Interviewer: Which surface of the target does the binder cover?

Designer: The target is lymphocyte antigen 86 from Gymnophiona. The binder lies across exposed strand edges and nearby loops. Greasy patches sit at W22, L68 and Y116, with charges around them: K20, R70, R109, K111 and E113. Many backbone groups are also open to hydrogen bonds. Every structure and binding outcome here is computed, not measured: plausible, but only a prediction.

Interviewer: Here are the sequences we start from.
Target: MNIFTTAVSAFFLFYVLESKEWPMHTICREPDLEWYYRSCDPLQDIGVSIEPCSKSLLETTYVKIALLLRRDFKWLTAKLNVFIQSLKVFSYSYSLCEPTSAYYTFCGRRKGELVYFEGPVKFGIQTIPQGEYNVSLELFNEDNYNIGCANITLISR
Starting binder, our first baseline: MYYYELLHIFKNGKRKYAKTSDVDKVYEFLKEKGIKNYKILSPKVFKLEDEDGDIIFLTYKKQ

Predicted starting complex, target first:
């Protein structure tokens, strides 16, 4: 077996694994608001529920997020990027769990355990402006291993 | 100790039940079914709808 044949075989197996995508999940499908997401981790999905499904943000939005861990974490950092027409218009990084401060009960979970969050979210604006938004959300542990990855599409009309 | 229960309710009313403690098997099953959306009923109970319109209940249990 030559080096070229071995390299091609390994590349094909790696490519096949990366090409299989999670289905697009629907959070909201209303005439004035469509909200979808898809896990970008080929081996792990994320459950998300958001109520109400309205572009009006006058009422408090209640969010539920759940995932089953495939890796441990003690520290957890969230990285958020927002895009309009493929142009990055906002980027944010936030430490959800730190060694000296664990604000959430899900901090410090092990493989196979459930990570669950629910709570009210306020956005500081009264309505989602008309437009199509693509959002990437990534969660990293202390070793920079991906704990969760989501690509989000939000269409406000 | 934790484990996962999957209750698959087909459109014709038939049901299939599975139990596992392997998180990778849960995700392989969910990926194969093509889950369209999630509804989180409680911290540990999830109602899922697959591409065929079947309902799947996923329950996380810690014992």
């Amino acid at each position: 077996m030559n080096i070229f044949t071995t390299a091609v075989s390994a590349f094909f197996l790696f490519y096949v694994l990366e090409s299989k995508e999670w289905p697009m999940h629907t959070i909201c499908r209303e005439p004035d608001l469509e909200w979808y997401y898809r896990s970008c981790d080929p081996l792990q999905d994320i459950g998300v529920s958001i109520e109400p499904c309205s572009k009006s943000l006058l009422e408090t939005t209640y969010v539920k997020i759940a995932l089953l861990l495939r890796r441990d974490f003690k520290w957890l950092t969230a990285k958020l990027n927002v895009f309009i027409q493929s142009l990055k218009v906002f980027s944010y990084s936030y430490s959800l769990c730190e060694p000296t401060s664990a604000y959430y009960t899900f901090c410090g979970r092990r493989k196979g355990e459930l990570v669950y969050f629910e709570g009210p979210v306020k956005f500081g604006i009264q309505t989602i402006p008309q437009g199509e938004y693509n959002v990437s959300l990534e969660l990293f542990n202390e070793d920079n291993y991906n704990i969760g990855c989501a690509n989000i599409t939000l269409i406000s009309r | 100790m934790y484990y996962y229960e999957l209750l698959h309710i087909f459109k014709n009313g038939k049901r299939k039940y599975a139990k596992t403690s392997d998180v990778d098997k849960v995700y392989e099953f969910l990926k194969e079914k093509g889950i369209k959306n999630y509804k989180i009923l409680s911290p540990k109970v999830f109602k899922l709808e697959d591409e065929d319109g079947d309902i799947i209940f996923l329950t996380y249990k810690k014992q």

Interviewer: Quick question: does K31V+N37A+P43W+Y60R make the binder bind the target better?

Designer: No, binding is predicted to be much worse. In the baseline, helix residue K31 hydrogen-bonds to the target's K20 and P42 backbone and lies against W22. N37 only grazes H25 and T26, P43 sits on Y116, and Y60 covers E113 and L114. The model finds no settled placement for the variant, so the loss can't be assigned. One plausible factor is that valine cannot replace lysine's hydrogen bonds. The baseline stays.

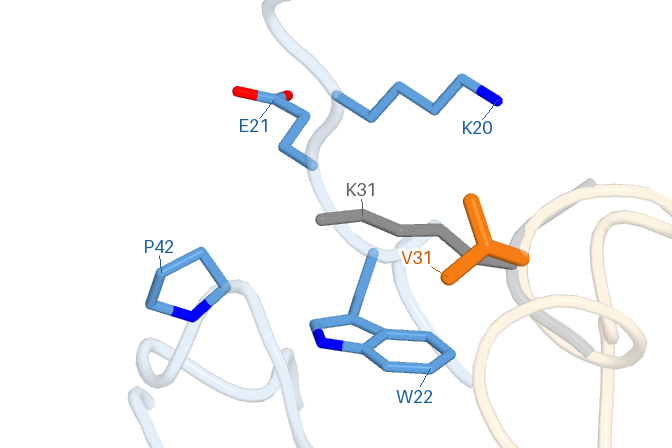
K31V near target residues K20, E21, W22 and P42, with the old side chain gray, the new one orange and the target blue. These views use one predicted model apiece and draw its polar contacts as dashes; only those that persist from model to model count as bonds in the text.

Interviewer: What's the verdict on Y2R+V23I+Y27R+K36N?

Designer: Unfavourable, with much weaker predicted binding. Helix residue Y27 is a hub: it packs on the target's W22, Q44, D45, L68 and R70, and its side chain hydrogen-bonds to the D45 and L68 backbone. Y2 and V23 both touch G112, while K36 makes only light contact. Again no reliable pose emerges. Y27R probably hurts, since it puts a positive charge beside R70, but the four substitutions aren't separated. The baseline is unchanged.

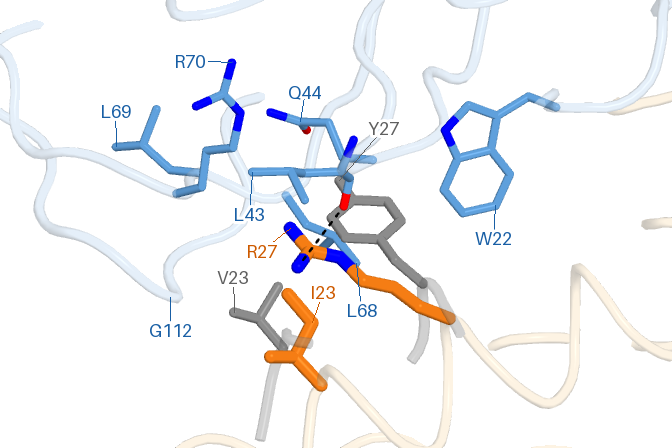
Y27R and V23I near target residues W22, Q44, L68, R70 and G112.

Interviewer: If Y2E+V23I+F46K+K62M were made, would you call the result a stronger or weaker binder?

Designer: Weaker, by a large predicted margin. Y2 had a hydrogen bond to the K111 backbone; E2 instead sits near the target's E113, like charge facing like. I23 keeps L68 but loses G112. On the strands, K46 gives up most of F46's packing on A66 and L114, and M62 loses K62's salt bridge with E113. Lost charge pairing and packing fit the result, though no single substitution can be blamed. We keep the baseline.

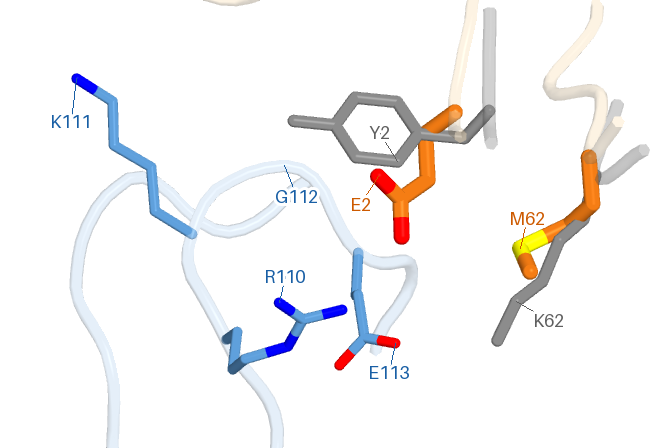
Y2E and K62M near target residues K111, G112 and E113.

Interviewer: Is the D24T+L30F+L41E+K62E variant predicted to be the better binder here?

Designer: No, it is predicted to be comparable. T24 loses D24's salt bridge with the target's R70. F30 still packs on W22, and position 41 touches nothing before or after. K62 paired with E113 despite having R109 close by; E62 pairs with R109 instead. That swap of partners may help offset the losses. The baseline carries on.

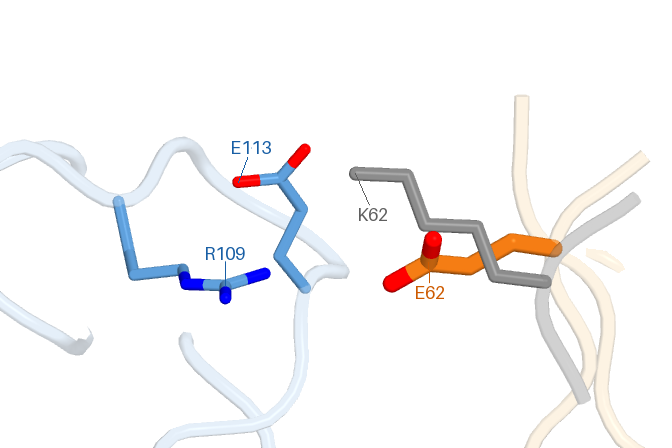
K62E near target residues R109 and E113.

Interviewer: Is the L30V+K31R+Y38E+E51L variant a poorer binder of the target than the baseline?

Designer: Yes, a much poorer one by prediction. L30 packs on W22, and K31 holds the K20 and P42 backbone. Y38, on a strand, packs on H25, D45 and G47 and hydrogen-bonds to D45. E51 has no contact. No dependable pose results. Y38E would set a negative charge near D45, a likely but unproven contributor. The baseline stands.

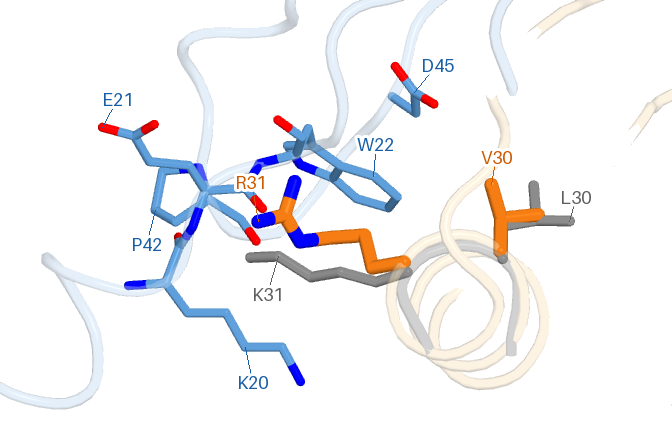
K31R and L30V laid onto the earlier design's pose, near target residues K20, W22, P42 and D45.

Interviewer: Quick question: does V23Y+D24E+N37S+Y60L make binding better?

Designer: No, predicted binding falls sharply. Y23 leaves L68 for R70 and K111, keeping G112, and neighbouring Y2 loses its contacts with K111 and G112. E24 keeps the negative charge but not the salt bridge with R70. S37 grazes H25 and T26 as N37 did, while L60 keeps L114 and drops E113. The bulkier Y23 may be crowding Y2, but the substitutions came together. No change to the baseline.

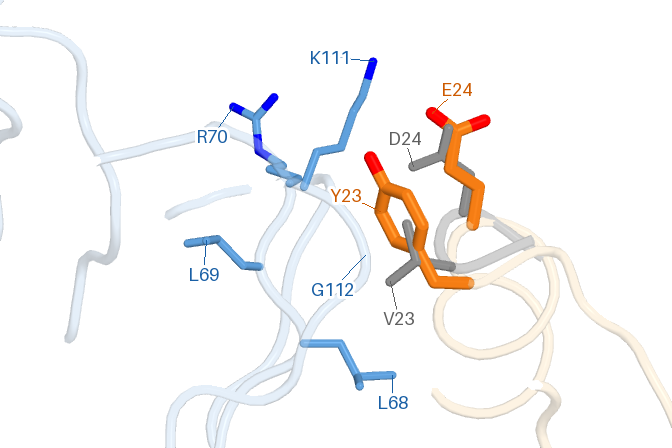
V23Y and D24E near target residues L68, R70, K111 and G112.

Interviewer: What's the verdict on Y2T+K31M+K36N+F46H?

Designer: Neutral: predicted binding is about the same. T2 loses Y2's hydrogen bond and merely brushes G112 and E113. M31 gives up both backbone hydrogen bonds but still packs on K20, E21 and W22. N36 touches lightly, as K36 did, and H46 keeps only light contact with A66 and L114. M31's greasy, flexible chain may partly compensate at W22. The baseline remains.

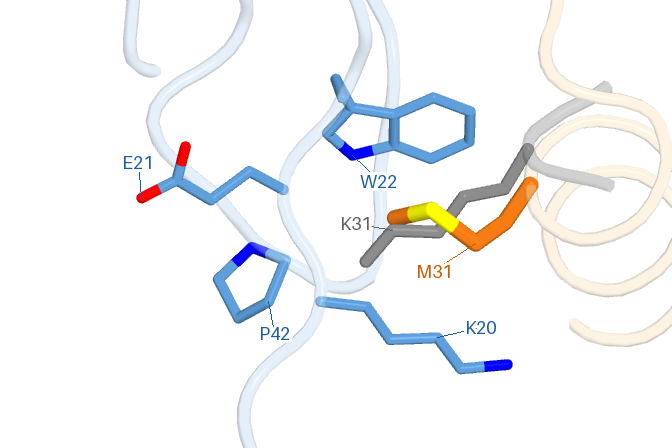
K31M near target residues K20, E21, W22 and P42.

Interviewer: If Y4T+S42M were made, would the result be a stronger or weaker binder?

Designer: Much weaker, according to the prediction. Strand residue Y4 packs on L68 and hydrogen-bonds to the G112 backbone; T4 just grazes L68. S42 lightly touched Y116, and M42 doesn't. Y2 loses its contacts too. Threonine is probably too small to replace the tyrosine, though S42M isn't ruled out. The baseline holds.

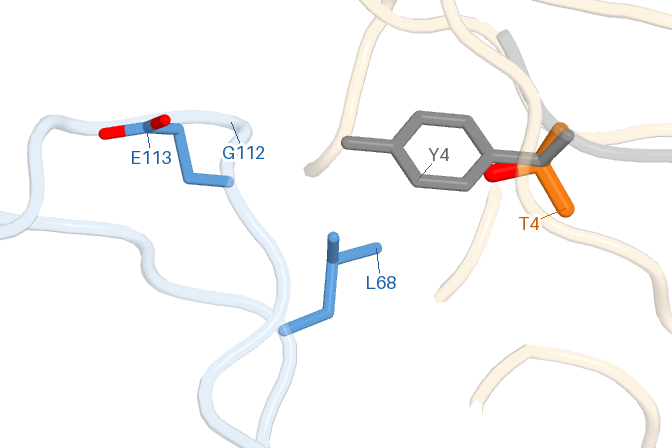
Y4T near target residues L68, G112 and E113.

Interviewer: Is the Y2V+N37R variant predicted to be the better binder?

Designer: Yes, predicted better, and it becomes the new baseline. V2 gives up Y2's hydrogen bond and only brushes G112 and E113. On the strand facing T26, N37 made slight contact; R37 packs on T26 and hydrogen-bonds to the T26 and I27 backbone. Those added bonds are the likelier source of the gain, although the pair was not split.

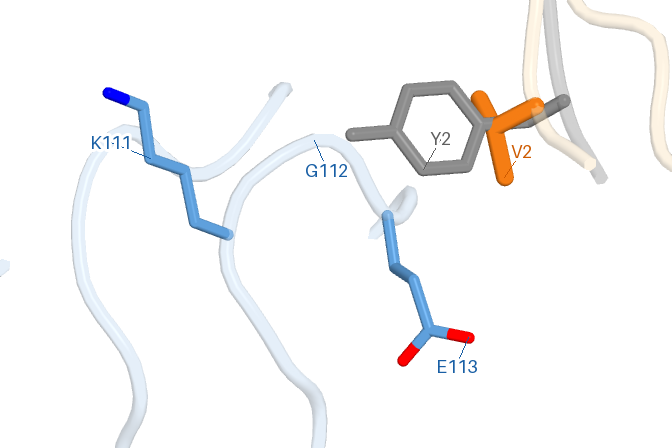
Y2V near target residues K111, G112 and E113.

Interviewer: Is V2F+K31L+K36I+D52N a poorer binder than this new baseline?

Designer: Yes, a poorer binder by prediction. F2 actually gains packing on K111, G112 and E113. L31 still covers K20 and W22 but loses the hydrogen bonds to the K20 and P42 backbone, a reasonable suspect. I36 keeps the backbone pairing with T26, and position 52 touches nothing. The Y2V+N37R baseline stays.

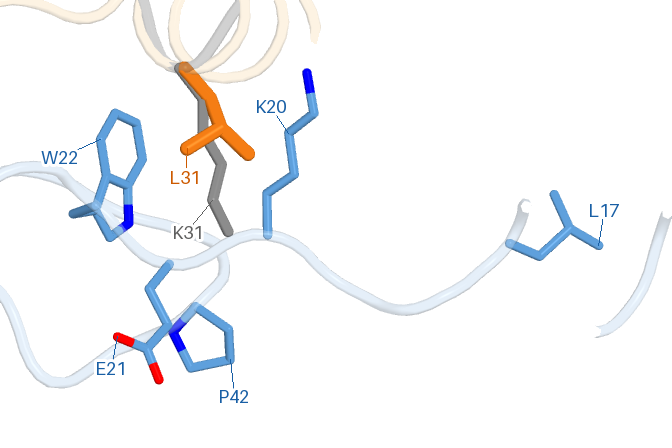
K31L near target residues L17, K20, E21, W22 and P42.

Interviewer: Quick question: does Y27L+L30F+L41P+F46W improve binding?

Designer: No, predicted binding stays about the same. L27 keeps W22 but loses Y27's other packing and its hydrogen bonds. F30 only grazes W22, and P41 still brushes K64. W46 reaches beyond A66 and L114 to L67 and L68. That larger aromatic surface may offset the loss at 27, but this is a guess. The baseline is kept.

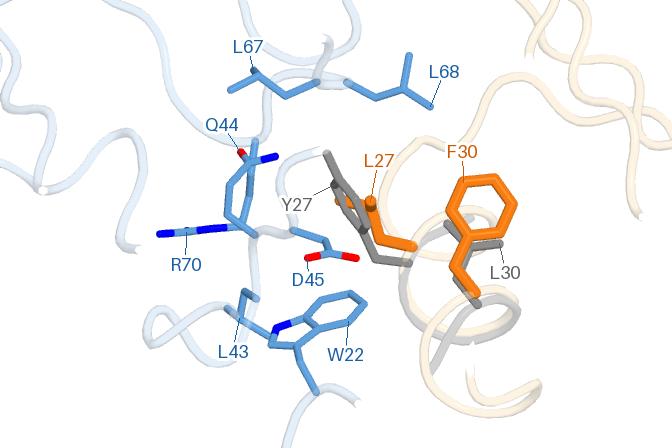
Y27L and L30F near target residues W22, Q44, D45, L68 and R70.

Interviewer: What's the verdict on E28A+K36I?

Designer: Neutral, with predicted binding essentially unchanged. Helix residue 28 has no target contact either way. At 36, the bond to T26 runs backbone to backbone, so it survives the new side chain. That fits the result. We continue from the same baseline.

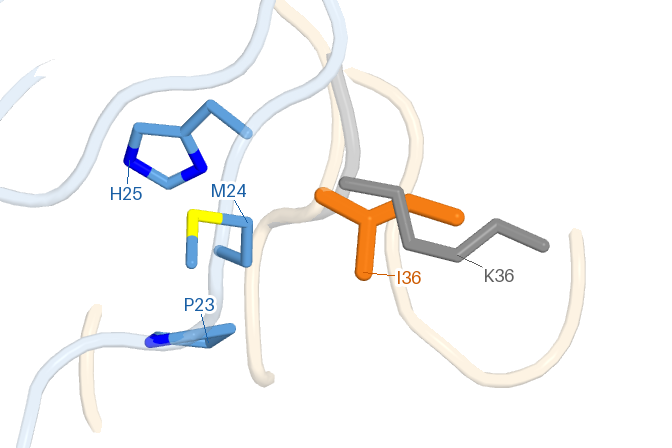
K36I near target residues P23, M24 and H25.

Interviewer: If V23F+K31I+R37N+Y38L were made, stronger or weaker?

Designer: Weaker, and by a wide predicted margin. V23 packs on L68, K111 and G112; K31 and R37 hydrogen-bond to target backbone; Y38 packs around H25 and G47 and hydrogen-bonds to D45. The variant has no trustworthy pose. I31 and L38 cannot make those side-chain hydrogen bonds, which may contribute, but the shares are unknown. The baseline stays put.

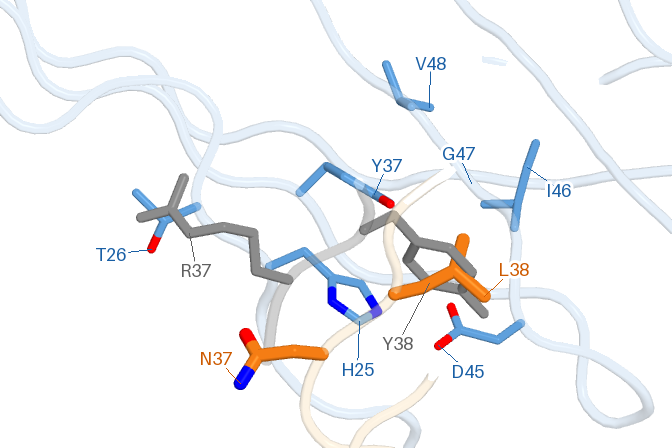
Y38L and R37N near target residues H25, T26, D45, I46 and G47.

Interviewer: Is the Y4F+K31R variant predicted to be the better binder?

Designer: No, it is predicted to be much worse. F4 still packs on L68 but loses the hydrogen bond to the G112 backbone. R31 keeps its charge and its bond to P42, yet loses the one to K20 and shifts towards S19. L30 also comes off W22, and K62 loses its salt bridge with E113. The missing tyrosine hydroxyl is a likely part of it; the pair isn't separated. The baseline is retained.

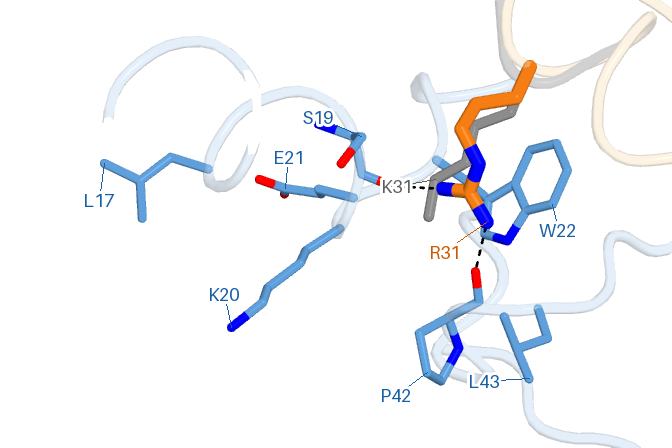
K31R near target residues S19, K20, W22 and P42.

Interviewer: Is K25E+E28A+I40H+E51K a poorer binder than the baseline?

Designer: No, it is predicted to be a better one, and it becomes the new baseline. Positions 25, 28 and 51 touch nothing before or after. I40 packed on V48, K64, I65 and Y116, whereas H40 just brushes K64. Next door, L41 now packs on G47 and V48, and its backbone hydrogen-bonds to K64. That may compensate, but the contacts don't clearly explain the gain.

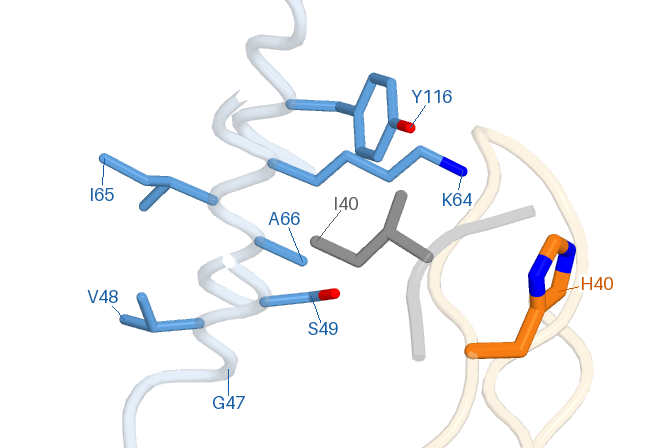
I40H near target residues G47, V48, K64, I65 and Y116.

Interviewer: Quick question: does A18R+R37W make it better still?

Designer: No, predicted binding gets worse. Position 18 has no contact in either version. R37 packs on T26, while W37 only grazes H25 and T26, and L41 loses its packing on G47 and V48. Weaker contact at 37 is a fair inference for the drop, with A18R untested alone. The baseline stays.

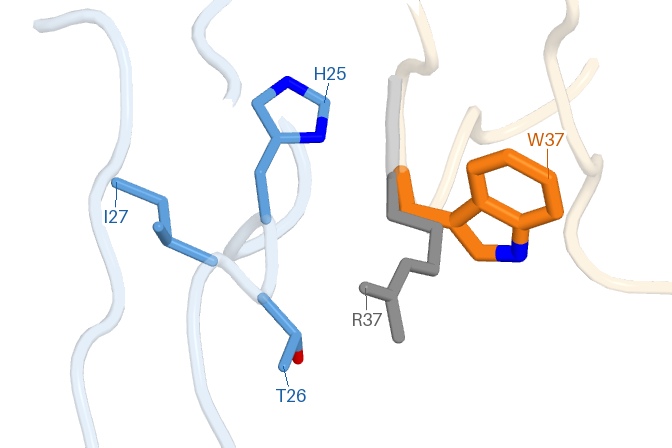
R37W near target residues H25, T26 and I27.

Interviewer: So which design ends up on top?

Designer: The one carrying Y2V+N37R+K25E+E28A+I40H+E51K, predicted to bind far better than the start.
Final binder: MVYYELLHIFKNGKRKYAKTSDVDEVYAFLKEKGIKRYKHLSPKVFKLEDKDGDIIFLTYKKQ

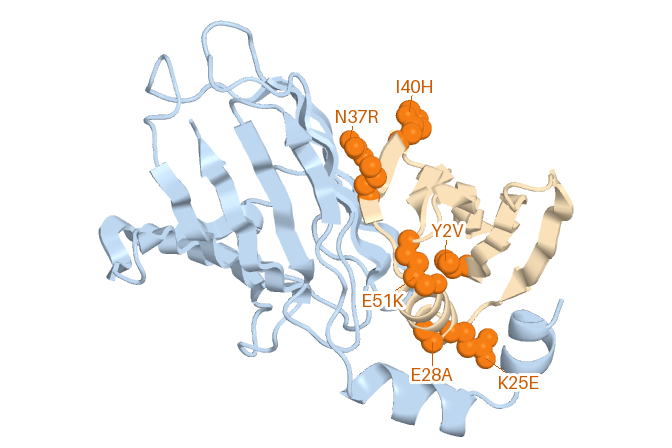
The whole final complex, target pale blue and binder pale orange, with side chains that differ from the start as orange spheres.

Interviewer: What does this target want from a binder?

Designer: The predictions favor these choices, with doubt wherever substitutions came together:

At 4, keep tyrosine, which packs on L68 and hydrogen-bonds to G112; both replacements sit in much weaker variants. At 23, keep compact valine: isoleucine, tyrosine and phenylalanine all appear in much weaker ones. At 38, tyrosine suits the H25, D45 and G47 pocket, and glutamate or leucine looks risky.

At 31, lysine is the safest choice beside K20, W22 and P42. Methionine is tolerated in one combination, but arginine fares badly twice. At 27, tyrosine makes the most contacts; leucine passes once, while arginine appears in a much weaker variant. At 37, arginine facing T26 looks best.

At 62, a charge that can pair with E113 or R109 seems useful. At 46, an aromatic side chain is a sensible default over A66 and L114. Position 2 doesn't need its tyrosine, but avoid glutamate near E113. Positions 28 and 36 have room to vary.

Above all, avoid trading a side chain that both packs and hydrogen-bonds for one that does neither well.